# A minibinder interface on an acyl carrier protein dehydratase

The target is a 3-hydroxymyristoyl/3-hydroxydecanoyl-(acyl carrier protein) dehydratase from Paenibacillaceae, or possibly one domain of it. Its site combines the edge of a β-sheet with a neighbouring helix and nearby loops.

Target sequence: MNWGLIDKVVEWSAGKEAAALQNIGMTSPILDTHFPLKPIWPGVLTMSAVIRLAAGVLESAEGFARKVELSQIANVKWRKYISPGDQLRIDVQVLSLDEAGAVVKGKVSVGNRPVATFGEMTFRFVEGGQANRDRTKMFWQKRGYAGGGEA

Starting minibinder, 75 residues: EINIKINPDKTAEELVKEFEDLLKNSPPTKEIITKALEIFFQVNVVLLNKGEDEKYSIRLIGSLFKKFQEYVKSQ

The predicted pose of the binder on its target:
């Protein structure tokens, strides 16, 4: 089981938007106790997943020829905490995309109820090795990304 | 509301040390907890940006979060 990772892609439009599902483990020991940091654990799991989905949608716009690196996240808001057994829906939408980089916004929900929002995630395109690009493409293919067969 | 900027000159190792030193040398006030969280999230982003091995990244982040939980509970 992928602790803290995206489980399944639901929608994908390269360079524009994507949606994915992340299941929160029923037996996660980190979430098990009287937890004074209730927005933090969803933040850790959620932020990694949102960043990965955003990066994937951007990189797929060029067939994973280049990588992206996140330089800034602005206006992150946590509305509700997440419980064991919840299924998160993660939505990302590209706000701008040019040759050098992109700005993406993100939203996380449980059953149509907003849990967190990521106002602006600023990425830059960087050169990446072929092995890293192949690994990233396989990561998404294992989760339901259908965009295979590019040379 | 949280805002995170990534310093491209810092490694994950340097950020981990900053995180650990902050927890070791400071009481768990709201201000220190917020600062620790910002560093914690920066470690996660730096590992993601570098494409570090997933197993290594998960163990490291999990270890830091466990230390953070213990630090907060020590109040």
């Amino acid at each position: 089981m992928n602790w803290g990772l995206i489980d399944k892609v639901v929608e994908w439009s390269a360079g524009k938007e994507a949606a994915a599902l992340q299941n929160i483990g029923m037996t996660s020991p980190i979430l098990d106790t009287h937890f004074p940091l209730k927005p933090i654990w969803p933040g850790v799991l959620t932020m990694s997943a949102v960043i990965r989905l955003a990066a994937g949608v951007l990189e797929s716009a060029e067939g994973f020829a280049r990588k992206v690196e996140l330089s800034q996240i602005a206006n992150v808001k946590w509305r509700k905490y997440i419980s064991p057994g919840d299924q998160l829906r993660i939505d990302v939408q590209v706000l701008s995309l040019d040759e050098a980089g992109a700005v993406v916004k993100g939203k996380v929900s449980v059953g149509n109820r907003p849990v967190a929002t990521f106002g602006e995630m600023t990425f830059r395109f960087v050169e990446g090795g072929q092995a890293n690009r192949d690994r990233t493409k396989m990561f998404w293919q294992k989760r339901g990304y259908a965009g295979g067969g590019e040379a | 509301e949280i805002n995170i900027k990534i310093n491209p000159d810092k490694t994950a190792e340097e950020l981990v040390k900053e995180f650990e030193d902050l927890l070791k040398n400071s009481p768990p006030t709201k201000e220190i907890i917020t600062k620790a969280l910002e560093i914690f999230f920066q470690v996660n982003v730096v590992l993601l940006n570098k494409g570090e091995d997933e197993k290594y990244s998960i163990r490291l982040i999990g270890s830091l979060f466990k230390k953070f939980q213990e630090y907060v509970k020590s109040q």

The binder's N-terminal strand pairs with the backbone of target Ser71, Ile73 and Val76. Its second helix lies against target Val44, Met47 and Ser48, and its third reaches target Trp3 and Trp41. Each variant makes one swap in the current lead, the best design so far. All structures and binding outcomes here are computed, with no measurements behind them.

## The third helix

The predicted verdict on Lys55Glu is essentially unchanged binding, so the starting design remains the current lead. Binder Lys55 has no stable partner, whereas glutamate rests against target Trp3. Neither that contact nor the reversed charge seems to bring a net benefit.

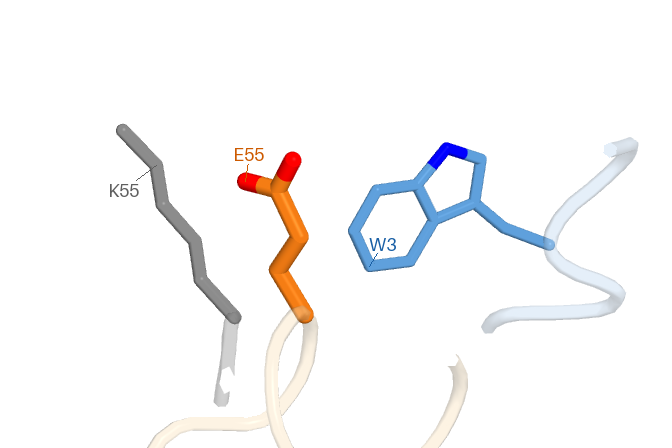
Lys55Glu beside target Trp3, with the old side chain in gray, the new one in orange and target residues in blue. Dashes in these pictures mark polar contacts in a single prediction; some don't hold up in repeat predictions, and the text doesn't count them.

Checked in silico, Glu54Ser looks like a wash and is not kept. The glutamate lies against target Leu5 and Phe139, while the shorter serine only grazes Asn2 and Trp3. Contacts gained elsewhere may offset the lost reach.

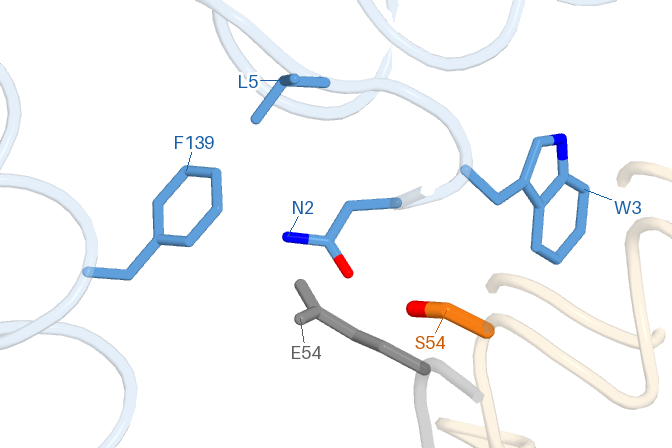
Glu54Ser with target Asn2, Trp3, Leu5 and Phe139.

With Gly62Ile, the complex is predicted to form more readily, and this variant becomes the current lead. Glycine hardly reaches target Trp3, but isoleucine settles against target Trp41, plausibly covering a nonpolar surface that glycine cannot. Elsewhere, binder Asn44 gains contact with target Val44, and binder Glu54 leaves target Phe139.

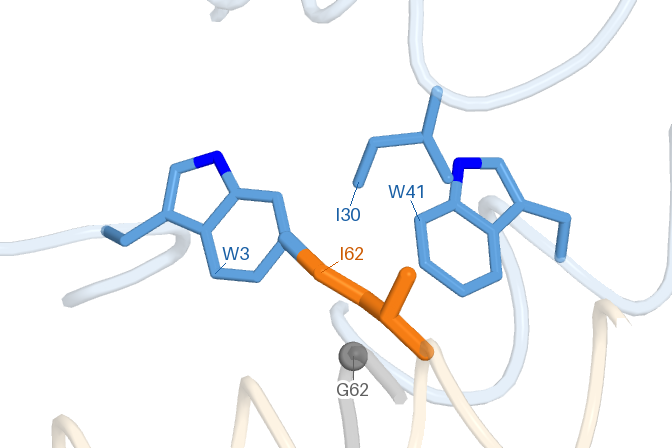
Gly62Ile with target Trp3, Ile30 and Trp41.

Glu54Arg appears inconsequential for predicted binding and is set aside. In the current lead, binder Glu54 forms a salt bridge with target Arg52. Arginine puts a like charge there instead but also leans on target Trp3, which may compensate. As with serine, the glutamate seems replaceable.

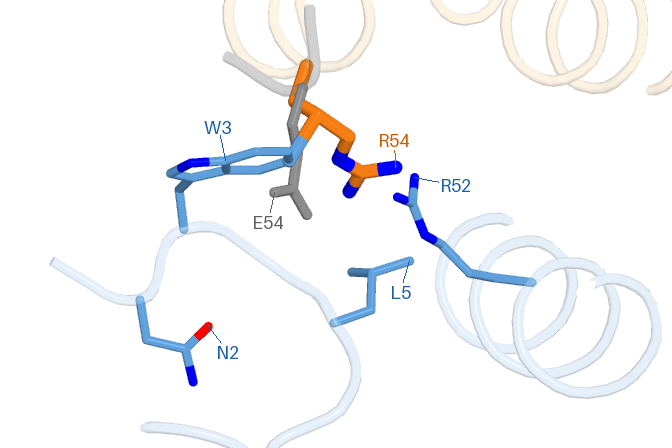
Glu54Arg with target Asn2, Trp3, Leu5 and Arg52.

## The paired strand

For Asn3Leu, computed binding shows a loss relative to the current lead. Binder Asn3 hydrogen-bonds to the backbone of target Asn75. Leucine contacts target Gln72 and Ala74 instead, and its side chain cannot form hydrogen bonds. The new packing apparently does not repay the lost polar link.

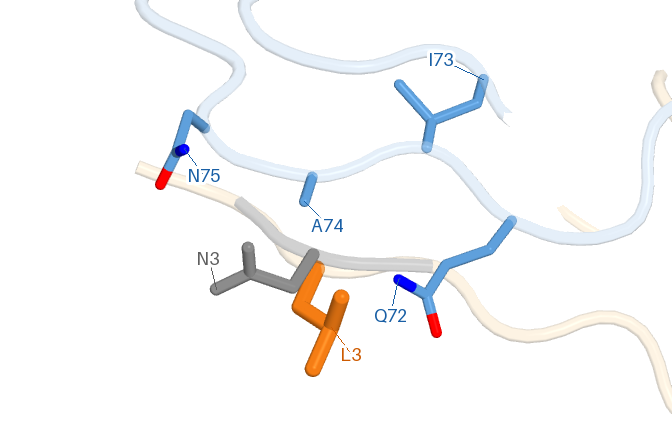
Asn3Leu with target Gln72, Ile73, Ala74 and Asn75.

The modelled verdict on Ile4Val is reduced binding. Both residues pair with the backbone of target Ile73, but valine, one carbon smaller, no longer reaches target Met47. Binder Asn44 also loses target Val44. The strand thus seems to depend on side-chain packing as well as backbone pairing.

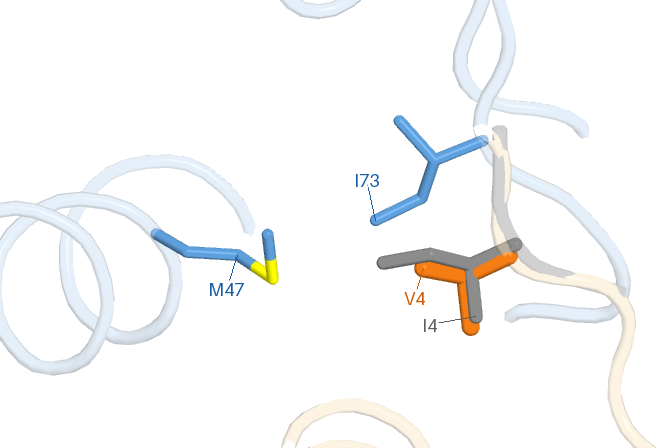
Ile4Val with target Met47 and Ile73.

## The helical face

In silico, Ile58Trp looks like a downgrade. On the binder's third helix, isoleucine touches target Trp3, and tryptophan keeps that partner while adding Leu45. Binder Leu37 also picks up target Ile40. These added contacts do not explain the loss.

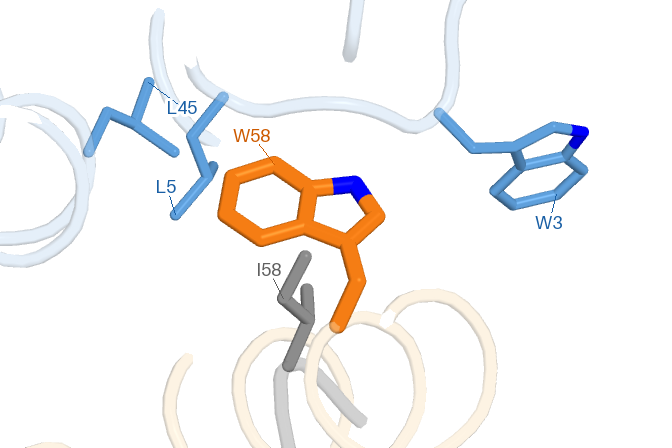
Ile58Trp with target Trp3, Leu5 and Leu45.

If the binder takes on Leu48Gln, its complex is expected to form less readily. This second-helix leucine fits against target Ser48 and Ile51, and glutamine retains only Ser48. A polar amide is probably a poor substitute beside the hydrocarbon side chain of Ile51.

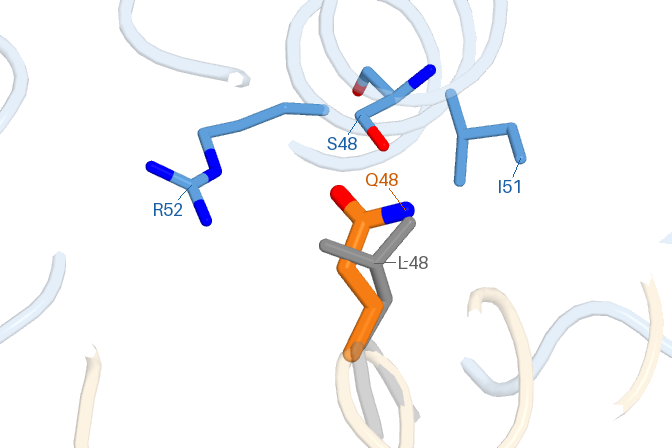
Leu48Gln with target Ser48, Ile51 and Arg52.

Asn49Asp appears severely detrimental to predicted binding. Binder Asn49, also on the second helix, makes backbone hydrogen bonds with target Lys67 and Leu70 and rests against Glu69. Aspartate loses these interactions and brings a negative charge close to Glu69. Since the two side chains are nearly identical in shape, repulsion and the missing amide donor are the likely causes.

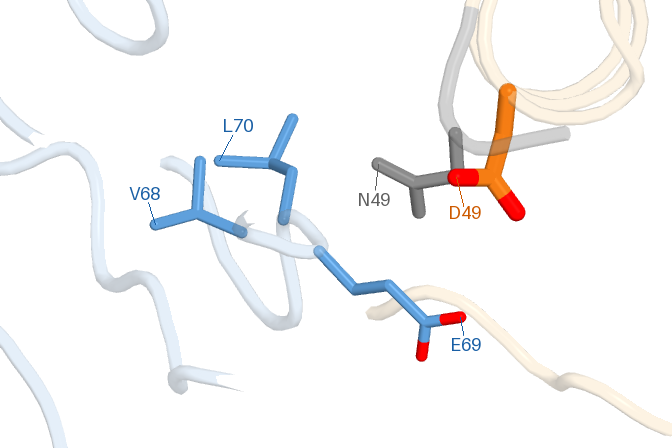
Asn49Asp with target Val68, Glu69 and Leu70.

Computed binding for Gln69Glu comes out about level with the current lead, which stays in place. Both side chains lie against target Phe35 from the far end of the third helix, suggesting that this contact tolerates either an amide or an acid.

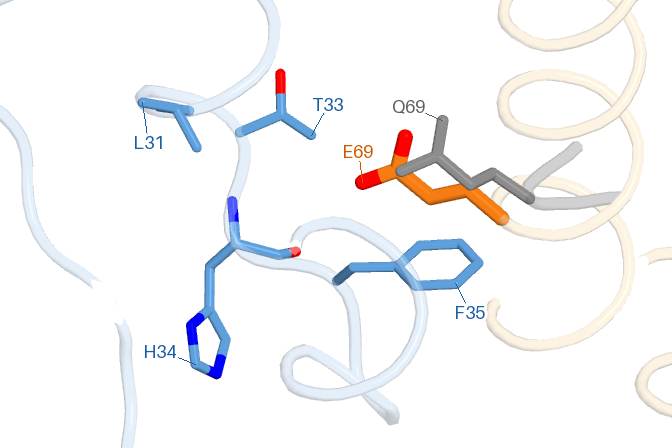
Gln69Glu with target Leu31, Thr33, His34 and Phe35.

For Ile58Lys, the predicted verdict is weaker binding. Lysine gives up isoleucine's contact with target Trp3 for one with Met1, and binder Asn44 loses target Val44. Taken with the tryptophan variant, this suggests that the position prefers a compact nonpolar side chain to a bulky or charged one.

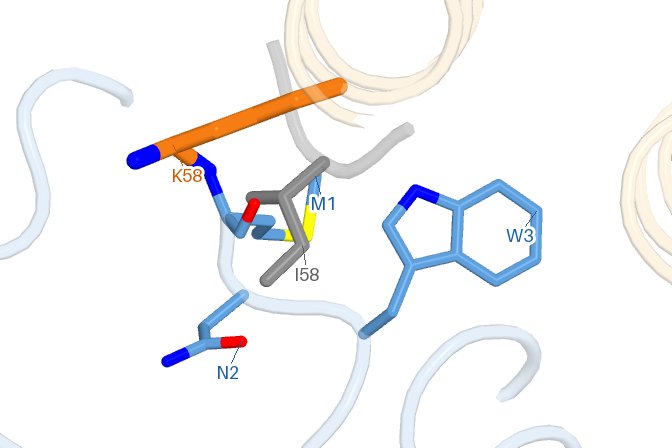
Ile58Lys with target Met1, Asn2 and Trp3.

Checked computationally, Ile61Trp looks like a major downgrade. The third-helix isoleucine sits against target Val44, and tryptophan extends to Ile30 and Leu45 as well. Binder Glu54 gains packing with target Arg52, while binder Asn44 loses Val44. The large ring may crowd a closely fitted region, although the contacts alone do not account for so steep a drop.

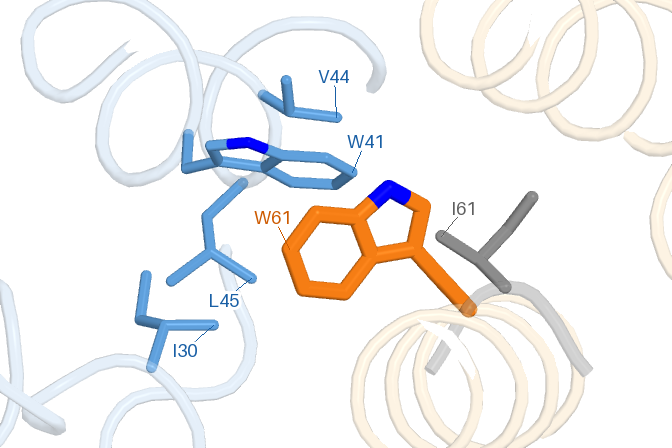
Ile61Trp with target Ile30, Trp41, Val44 and Leu45.

After Lys66Ser, the complex is predicted to form about as readily, and the swap is not carried forward. Lysine makes no lasting contact, and serine merely brushes target His34 and Phe35. Nearby third-helix residues gain some packing, but this position seems peripheral.

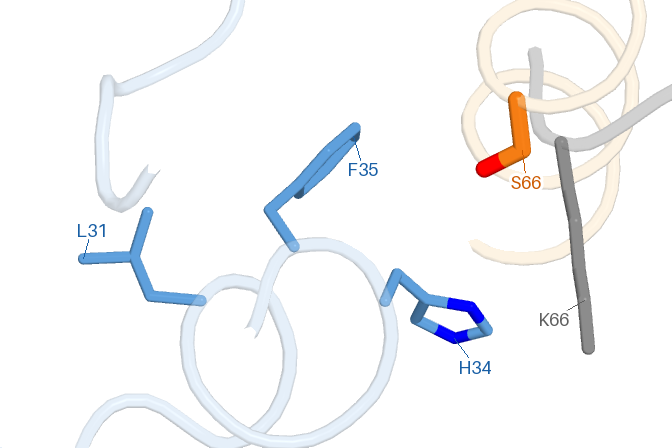
Lys66Ser with target Leu31, His34 and Phe35.

Phe40His appears harmful to modelled binding. Either ring reaches target Val44 from the second helix, but with histidine, binder Ile4 loses target Met47. That loss, and a more polar ring against valine, may both contribute.

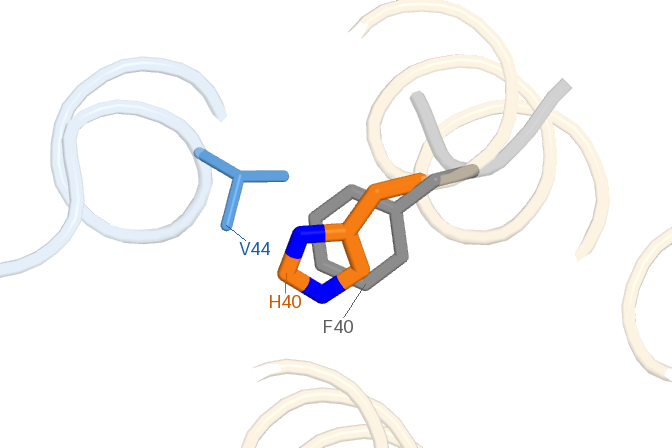
Phe40His with target Val44.

## The loops at the rim

When binding is computed for Gly51Asp, the result is parity with the current lead, so glycine stays. In the loop between the second and third helices, glycine only skims target Arg135. Aspartate forms a salt bridge with target Lys67 and a hydrogen bond to Asn132. The cost of taking these polar groups out of water may cancel their benefit.

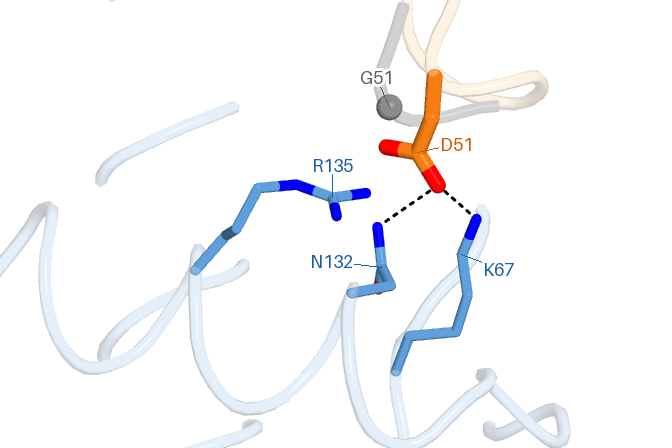
Gly51Asp with target Lys67, Asn132 and Arg135.

The predicted verdict on Glu1Ser is greatly improved binding, making this variant the current lead. The N-terminal glutamate makes only glancing contact with target Asn75, Val76 and Lys77. Serine hydrogen-bonds to Asn75 and tucks against Lys77, perhaps securing the start of the paired strand. Farther away, binder Lys55 gains target Trp3 and binder Ile58 gains target Leu45, while binder Gln69 loses target Phe35, so the effect may not be wholly local.

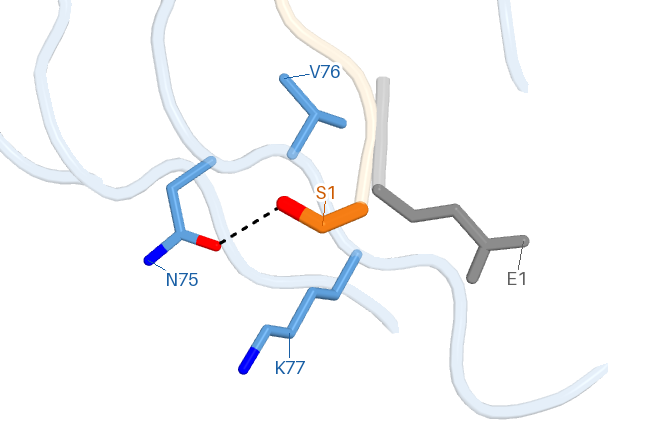
Glu1Ser with target Asn75, Val76 and Lys77.

## The interface as a whole

The best design is Glu1Ser + Gly62Ile, predicted to bind far better than the starting design, with a confidently modelled interface. In this complex, binder Ile62 rests against target Pro42, next to its earlier partner Trp41.

Final sequence: SINIKINPDKTAEELVKEFEDLLKNSPPTKEIITKALEIFFQVNVVLLNKGEDEKYSIRLIISLFKKFQEYVKSQ

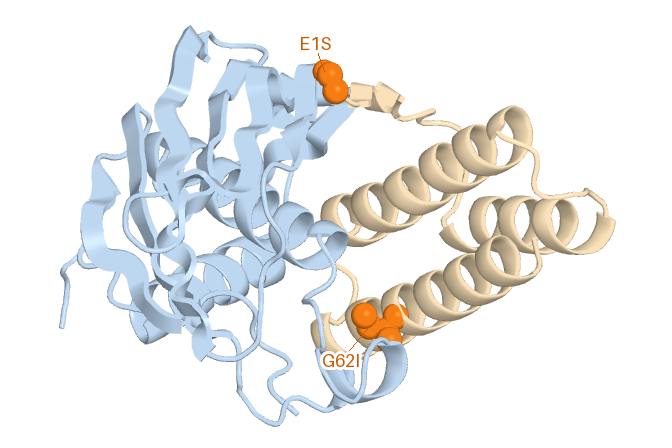
The final complex, with the target in pale blue, the binder in pale orange and the side chains changed by Glu1Ser + Gly62Ile as orange spheres.

Along the target's sheet edge, the predictions favor a paired binder strand supported by its side chains: a small polar serine at position 1, an asparagine at 3 to bond with the backbone of target Asn75, and an isoleucine at 4 to reach target Met47.

On the binder's helices, they favor nonpolar side chains of well-matched size: Phe40 and Ile61 against target Val44, Leu48 against target Ile51, Ile58 against target Trp3, and Ile62 near target Trp41 and Pro42. Binder position 49 is best served by the neutral amide that bonds to the backbone of target Leu70. Binder positions 51, 54, 55, 66 and 69 tolerate the swaps tried.

The predictions argue most strongly against an acid at binder position 49, beside target Glu69, and a bulky ring at 61. They also disfavor more polar residues at 40, 48 and 58, tryptophan at 58, leucine at 3 and a shorter side chain at 4. On this target, matching size and polarity appears to matter more than adding contacts.